The target is a three-helix bundle dimerization domain-containing protein from an unclassified Diaminobutyricimonas, and the sequence used here may be a single domain of it. Its binding site combines a largely hydrophobic helical surface with a neighboring loop. The binder is a nanobody of 112 residues.

Target sequence: MNFDEEQVAVEHSIDRLAERFPTVARDRIAALVHQAHDEFAGRPVRDFIPVLVEHLVRDRLNADENAPATLIGVEPTDHG

Starting nanobody: EVQLVESGGGLVQAGGSLRLSCVASGITISSNIMAWYRQPPGNERDWVATIYRNIELYADSVKGRFTVSRDNAKNTLYLQMNSLEPEDTATYYCWDNNNAIWGQGTLVTVSS

In silico complex, binder last:
Amino acid sequence: MNFDEEQVAVEHSIDRLAERFPTVARDRIAALVHQAHDEFAGRPVRDFIPVLVEHLVRDRLNADENAPATLIGVEPTDHG
Amino acid sequence: EVQLVESGGGLVQAGGSLRLSCVASGITISSNIMAWYRQPPGNERDWVATIYRNIELYADSVKGRFTVSRDNAKNTLYLQMNSLEPEDTATYYCWDNNNAIWGQGTLVTVSS
């Protein structure tokens, strides 16, 4: 997968996540995707990376949705 | 010394099944991003599957036929391959993304 194809895959992941989580700002979704994607910068084997990144961000967004309702603070929680 | 050693390859008829193993030593793979790749004769190495925690990802060409899994007690990654086709003929490689290490590969030949 070349650089341009990978970037297109990343943008498609943002689109899919925004559709799945319509109450989350697209800019927040894009930031989470780019942040997760940047963790793989410089890795030589990259074919699975956009697919994995999308799944990791989906898991984070699902976990935020399950946070307790009474006193919801946004706390960064690593589920990995 | 860190090593990944694949095994379980061989000759199988189309429609058959094989289970590949990748035994890791010198590292613990339970929290790593682990993958299977394959290299068909005369071609580039292609992604097959990735496992990370409870996440399993598959290339479209193998979805529904292949299953990646791991046994943390044995420090071993598996690839269960069902409904094999001649196009699945390749050397299969284990990849540890966290340590950037390849195994040596195991040859799978699917005859028609």

All structures here are predicted, and every verdict on binding is computed from them rather than measured. Residues are numbered sequentially along each chain, not by an antibody scheme. Each step mutates the parent sequence, meaning the best design so far, and is compared with it.

## Step 1: Tyr52Phe and Asn98Val

The binder's Tyr52, in CDR2, rests against target Leu52 and Leu56, while its Asn98, in CDR3, only grazes target Arg43. Together, Tyr52Phe and Asn98Val are flagged for a possible loss of affinity.

The model cannot place the mutant with confidence. Both mutations remove polar groups, but their effects cannot be separated, and neither is kept.

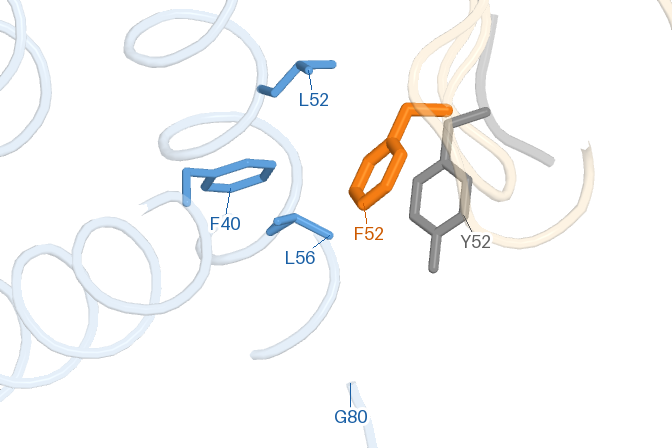
Tyr52Phe near target Phe40, Leu52 and Leu56, with the old side chain in gray, the new one in orange and target residues in blue. The close-ups each come from a single predicted structure, whose polar contacts are dashed; the text counts only contacts that most of the models share.

## Step 2: Leu57Tyr and Trp95Tyr

The binder's Leu57, in CDR2, contacts target Val51 and Leu52, and its Trp95, in CDR3, covers target Pro44 and Val45. With Leu57Tyr and Trp95Tyr, predicted binding weakens sharply.

No reliable pose emerges. Tyrosine may be too bulky at 57, too small to replace tryptophan at 95, or both. The parent sequence stands.

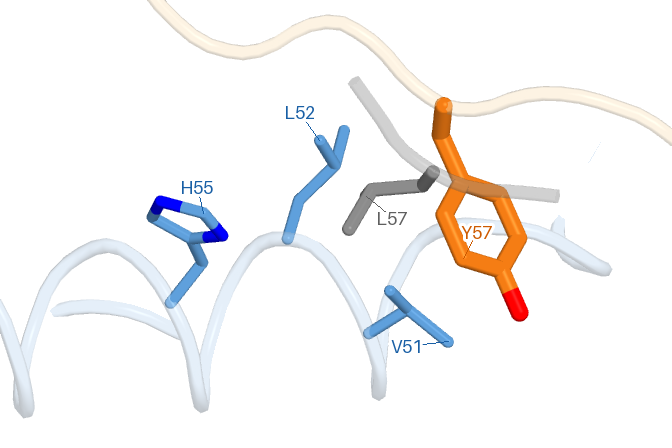
Leu57Tyr beside target Val51, Leu52 and His55.

## Step 3: Ala100Trp

The binder's Ala100, in CDR3, has no consistent contact with the target. Ala100Trp is likely a wash for predicted binding.

The new indole lies along target Gly42, Arg43 and Pro44, and the binder's Ala35 and Tyr37 gain contact with target Phe48. These additions bring no clear benefit, so the mutation is not adopted here.

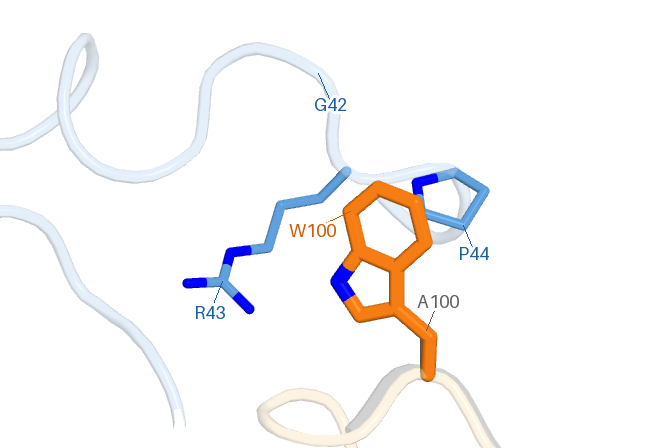
Ala100Trp beside target Gly42, Arg43 and Pro44, with the old binder laid onto the new pose.

## Step 4: Ile33Tyr and Trp95Ile

The binder's Ile33, in CDR1, sits against target Phe40, Phe48 and Leu52, and its Trp95 against target Pro44 and Val45. With Ile33Tyr and Trp95Ile in place, predicted binding is weaker than for the parent sequence.

The modelled pose is uncertain. Crowding at 33 and lost surface at 95 are both plausible causes, and the pair is discarded.

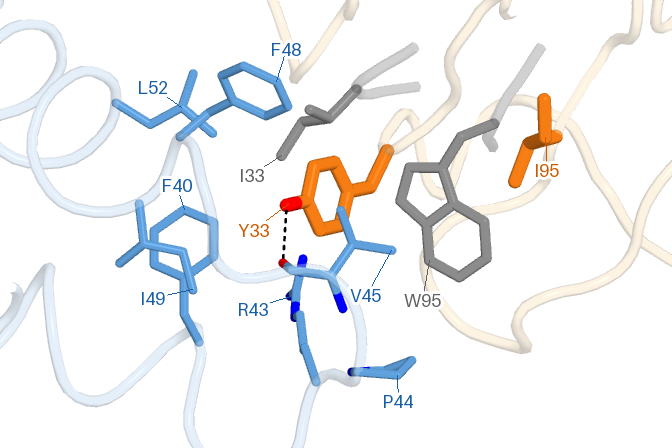
Ile33Tyr and Trp95Ile among target Phe40, Pro44, Val45, Phe48 and Leu52.

## Step 5: Arg53Gly and Asn98Gly

The binder's Arg53, in CDR2, makes no lasting target contact, and its Asn98 just brushes target Arg43. Arg53Gly and Asn98Gly raise a flag for a possible large loss of affinity.

There is no dependable pose, and the old contacts do little to explain why. Glycine frees the backbone, so it may loosen the binding loops. Neither mutation is retained.

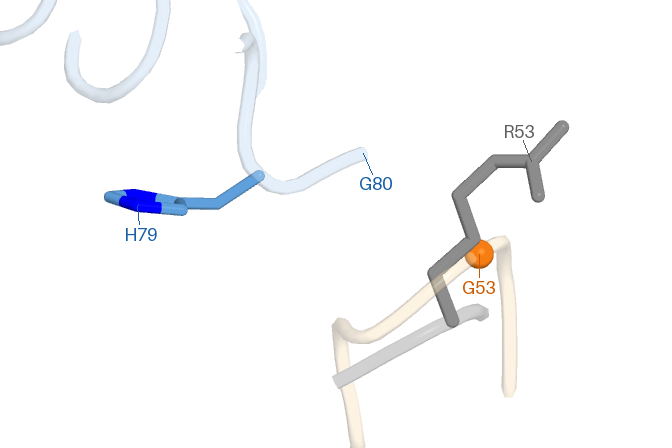
Arg53Gly with target His79 and Gly80.

## Step 6: Leu57Val and Ala100Trp

The binder's Leu57 touches target Val51 and Leu52, whereas its Ala100 has no regular partner. With Leu57Val and Ala100Trp, predicted binding improves.

Val57 meets target Val51 and His55, and Trp100 lies on target Arg43 and Pro44. Since Ala100Trp alone changed little, Leu57Val probably matters, either by itself or in concert with the tryptophan. The shorter side chain may sit more comfortably against the helix. Both mutations enter the parent sequence.

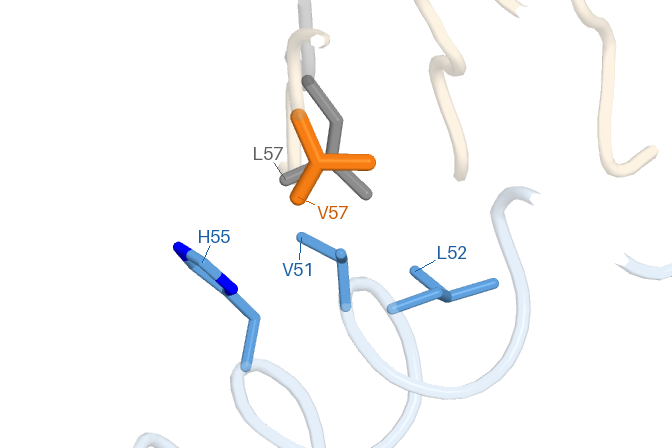
Leu57Val beside target Val51, Leu52 and His55.

## Step 7: Asn97Gln

The binder's Asn97, in CDR3, forms a backbone hydrogen bond with target Arg43 and leans on target Phe48. Asn97Gln is likely a major setback for predicted binding.

The complex no longer has a confident pose. Glutamine keeps the amide but adds a methylene group, which suggests that this position has little tolerance for extra length. Asn97 stays.

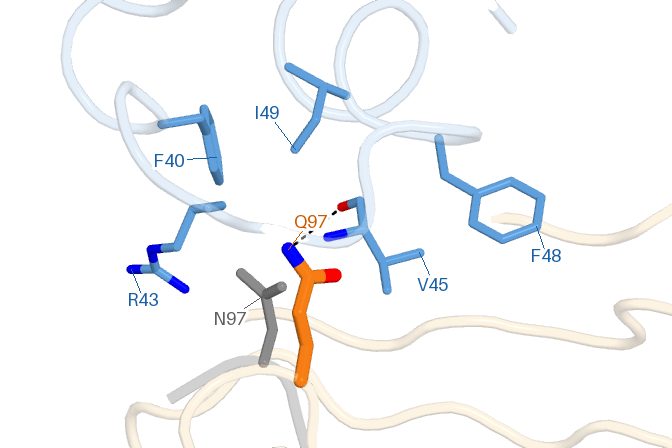
Asn97Gln near target Phe40, Arg43, Val45 and Phe48.

## Step 8: Ile33Val

The binder's Ile33 nestles against target Phe40, Phe48 and Leu52. With Ile33Val in place, predicted binding is stronger than for the parent sequence.

Val33 touches the same residues, so the contacts alone do not explain the gain. Valine remains hydrophobic and beta-branched but is one carbon smaller, which may ease a tight fit. It is carried forward.

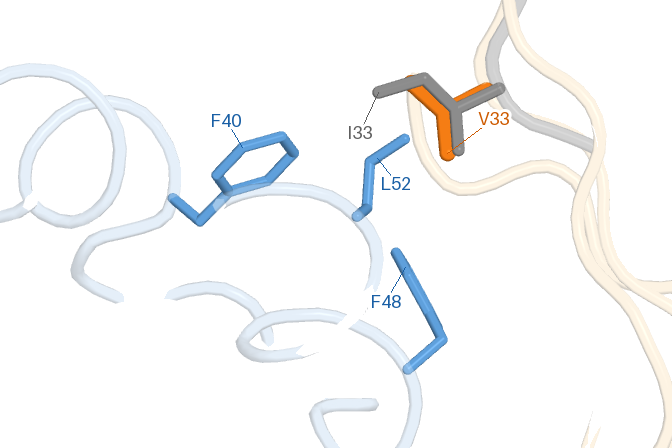
Ile33Val against target Phe40, Phe48 and Leu52.

## Step 9: Ile55Leu

The binder's Ile55, in CDR2, lies against target Leu52, His55 and Leu56. Ile55Leu is flagged as probably making no difference to affinity.

Leu55 keeps those partners, so this patch appears to accept either branching pattern in an aliphatic side chain of this size. The parent sequence retains isoleucine.

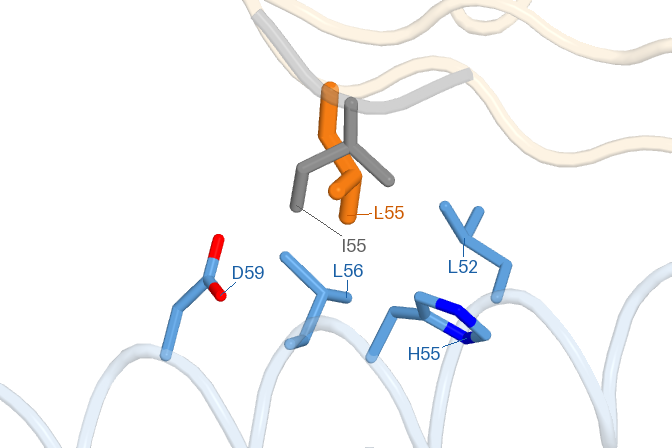
Ile55Leu beside target Leu52, His55, Leu56 and Asp59.

## Step 10: Ile55Tyr

Again the starting point is the binder's Ile55, in contact with target Leu52, His55 and Leu56. With Ile55Tyr, predicted binding weakens greatly.

Tyr55 still touches target Leu56 and forms a hydrogen bond with target Asp59, but it leaves target Leu52 and His55. The new bond, which must compete with water, apparently cannot repay the lost packing. The mutation is dropped.

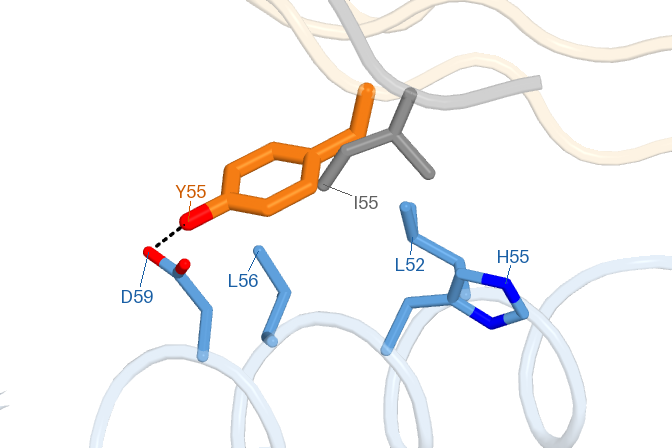
Ile55Tyr beside target Leu52, His55, Leu56 and Asp59.

## Step 11: Asn97Asp

The binder's Asn97 has its backbone hydrogen bond with target Arg43 and its contact with target Phe48. Asn97Asp is likely an improvement in predicted binding.

Asp97 preserves both interactions and adds a salt bridge to target Arg43. Aspartate is nearly the same shape as asparagine, so it probably supplies a complementary charge without disturbing the fit. It joins the parent sequence.

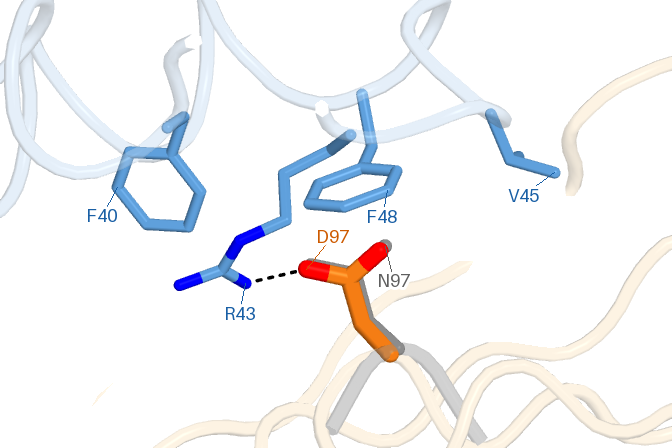
Asn97Asp near target Phe40, Arg43, Val45 and Phe48.

## Step 12: Val57Thr and Trp95Met

In the current parent sequence, Val57 contacts target Val51, Leu52 and His55, and Trp95 covers target Pro44 and Val45. With Val57Thr and Trp95Met in place, predicted binding is far weaker than for the parent sequence.

Thr57 holds only target Val51, Met95 scarcely reaches target Val45, and the binder's Trp102 loses its contact with that valine. Hydrophobic packing thins at both the helix and the loop, so either mutation could be responsible. Both are rejected.

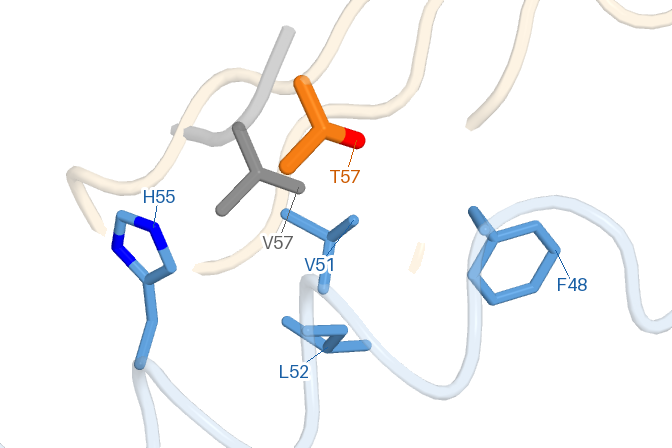
Val57Thr near target Phe48, Val51, Leu52 and His55.

## Step 13: Asp97Phe

The binder's Asp97 engages target Arg43 through a salt bridge and a backbone hydrogen bond, and also touches target Phe48. Asp97Phe is flagged for a possible steep fall in affinity.

Phe97 presses against target Phe40, Arg43, Phe48 and Ile49, but both polar interactions disappear, and the binder's Trp95 loses target Pro44. Wider hydrophobic contact seems a poor exchange for a precise polar anchor. Asp97 remains.

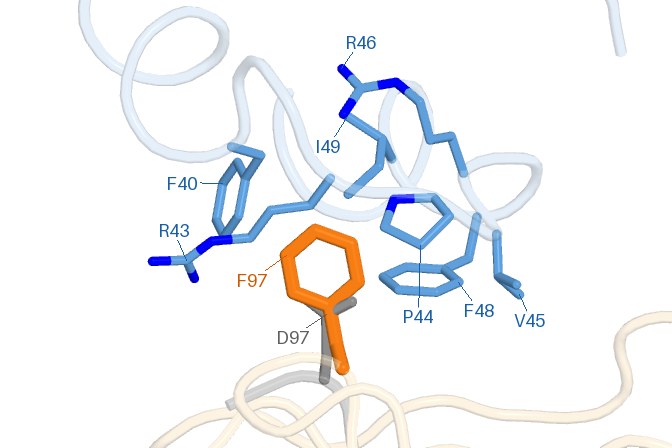
Asp97Phe among target Phe40, Arg43, Pro44, Phe48 and Ile49.

## Step 14: Tyr52Ile and Asp97Ser

The binder's Tyr52 rests on target Leu52 and Leu56, while its Asp97 pairs with target Arg43 and contacts target Phe48. With Tyr52Ile and Asp97Ser, predicted binding weakens markedly.

No trustworthy pose is found. Serine cannot form the salt bridge, but the beta-branched isoleucine may also fit poorly. The parent sequence is unchanged.

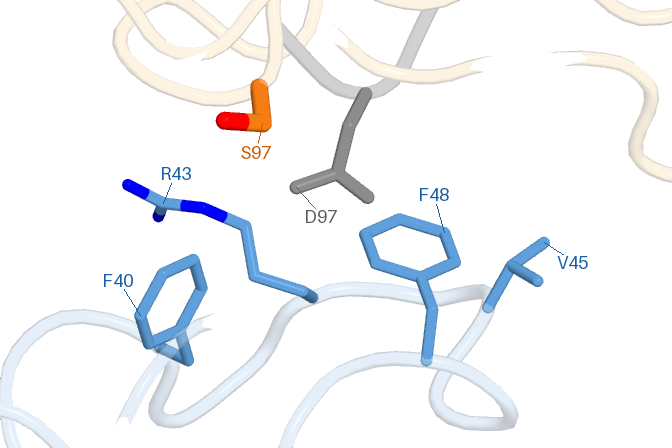
Asp97Ser near target Phe40, Arg43, Val45 and Phe48.

## Step 15: Tyr52Leu

Here the binder's Tyr52, which contacts target Leu52 and Leu56, is mutated alone. Tyr52Leu is likely neutral for predicted binding.

The new leucine reaches the same target leucines, although the binder's Ile55 loses touch with target His55 and Asp59. Neither the ring nor the hydroxyl appears essential so long as this hydrophobic patch is covered. With no gain, Tyr52 is kept.

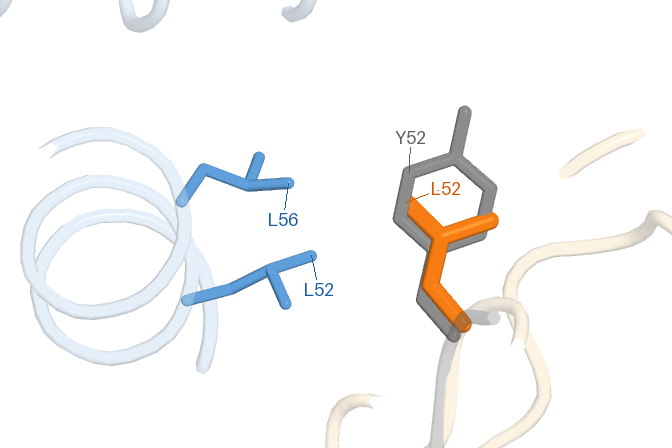
Tyr52Leu against target Leu52 and Leu56.

## Step 16: Thr50Arg

The binder's Thr50, in CDR2, abuts target Phe48. With Thr50Arg in place, predicted binding is much weaker than for the parent sequence.

The model yields no confident arrangement. A long, charged side chain probably finds neither room nor a compensating charge beside this phenylalanine. Thr50 is retained.

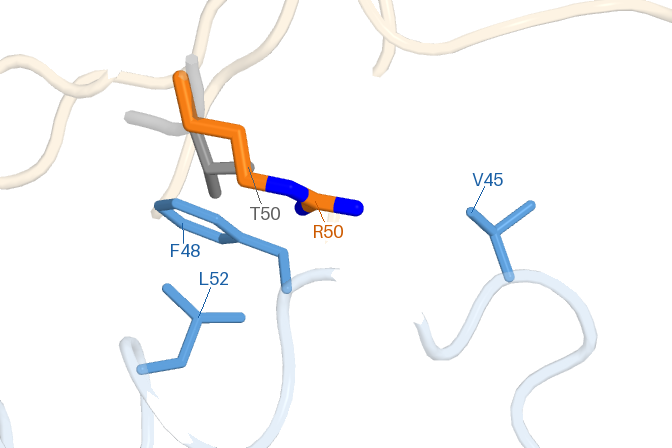
Thr50Arg near target Val45, Phe48 and Leu52.

## The resulting design

The best design is the one reached in step 11, carrying Ile33Val, Leu57Val, Asn97Asp and Ala100Trp. Its modelled interface is confident, and it is predicted to bind far better than the starting nanobody.

Final sequence: EVQLVESGGGLVQAGGSLRLSCVASGITISSNVMAWYRQPPGNERDWVATIYRNIEVYADSVKGRFTVSRDNAKNTLYLQMNSLEPEDTATYYCWDDNNWIWGQGTLVTVSS

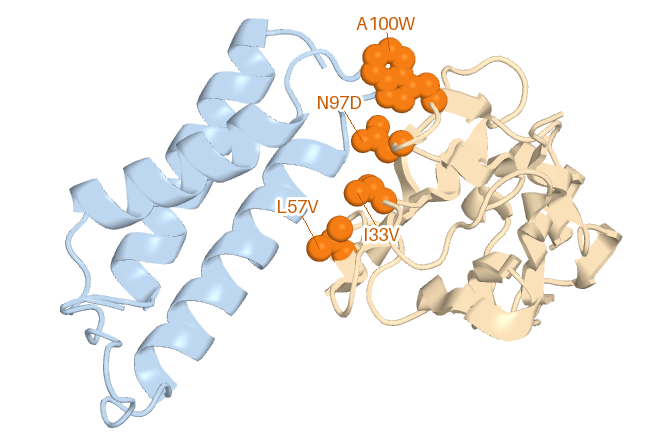
The whole final complex, with the target in pale blue, the binder in pale orange and the side chains that differ from the start as orange spheres.

## What the target asks of a binder

Against the target's helical surface at Phe48, Val51, Leu52, His55 and Leu56, the predictions favor mostly compact, hydrophobic side chains. The binder does best with valine at 33 and 57, isoleucine or leucine at 55, and tyrosine or leucine at 52. Its small Thr50 and framework Trp47 help enclose target Phe48.

At the target loop, they favor aspartate at binder position 97, a short acid able to pair with target Arg43. The binder's Trp95 covers target Pro44 and Val45, with framework Tyr37 and Trp102 alongside. Every design lacking Trp95 fares worse, though each also carries a second mutation. The binder's Trp100 extends the contact along this loop but shows no benefit alone.

The predictions argue against glutamine or phenylalanine at binder position 97, tyrosine at 55 and arginine at 50, and against glycines introduced together at 53 and 98. Overall, they favor close fit and a well-placed charge over added bulk.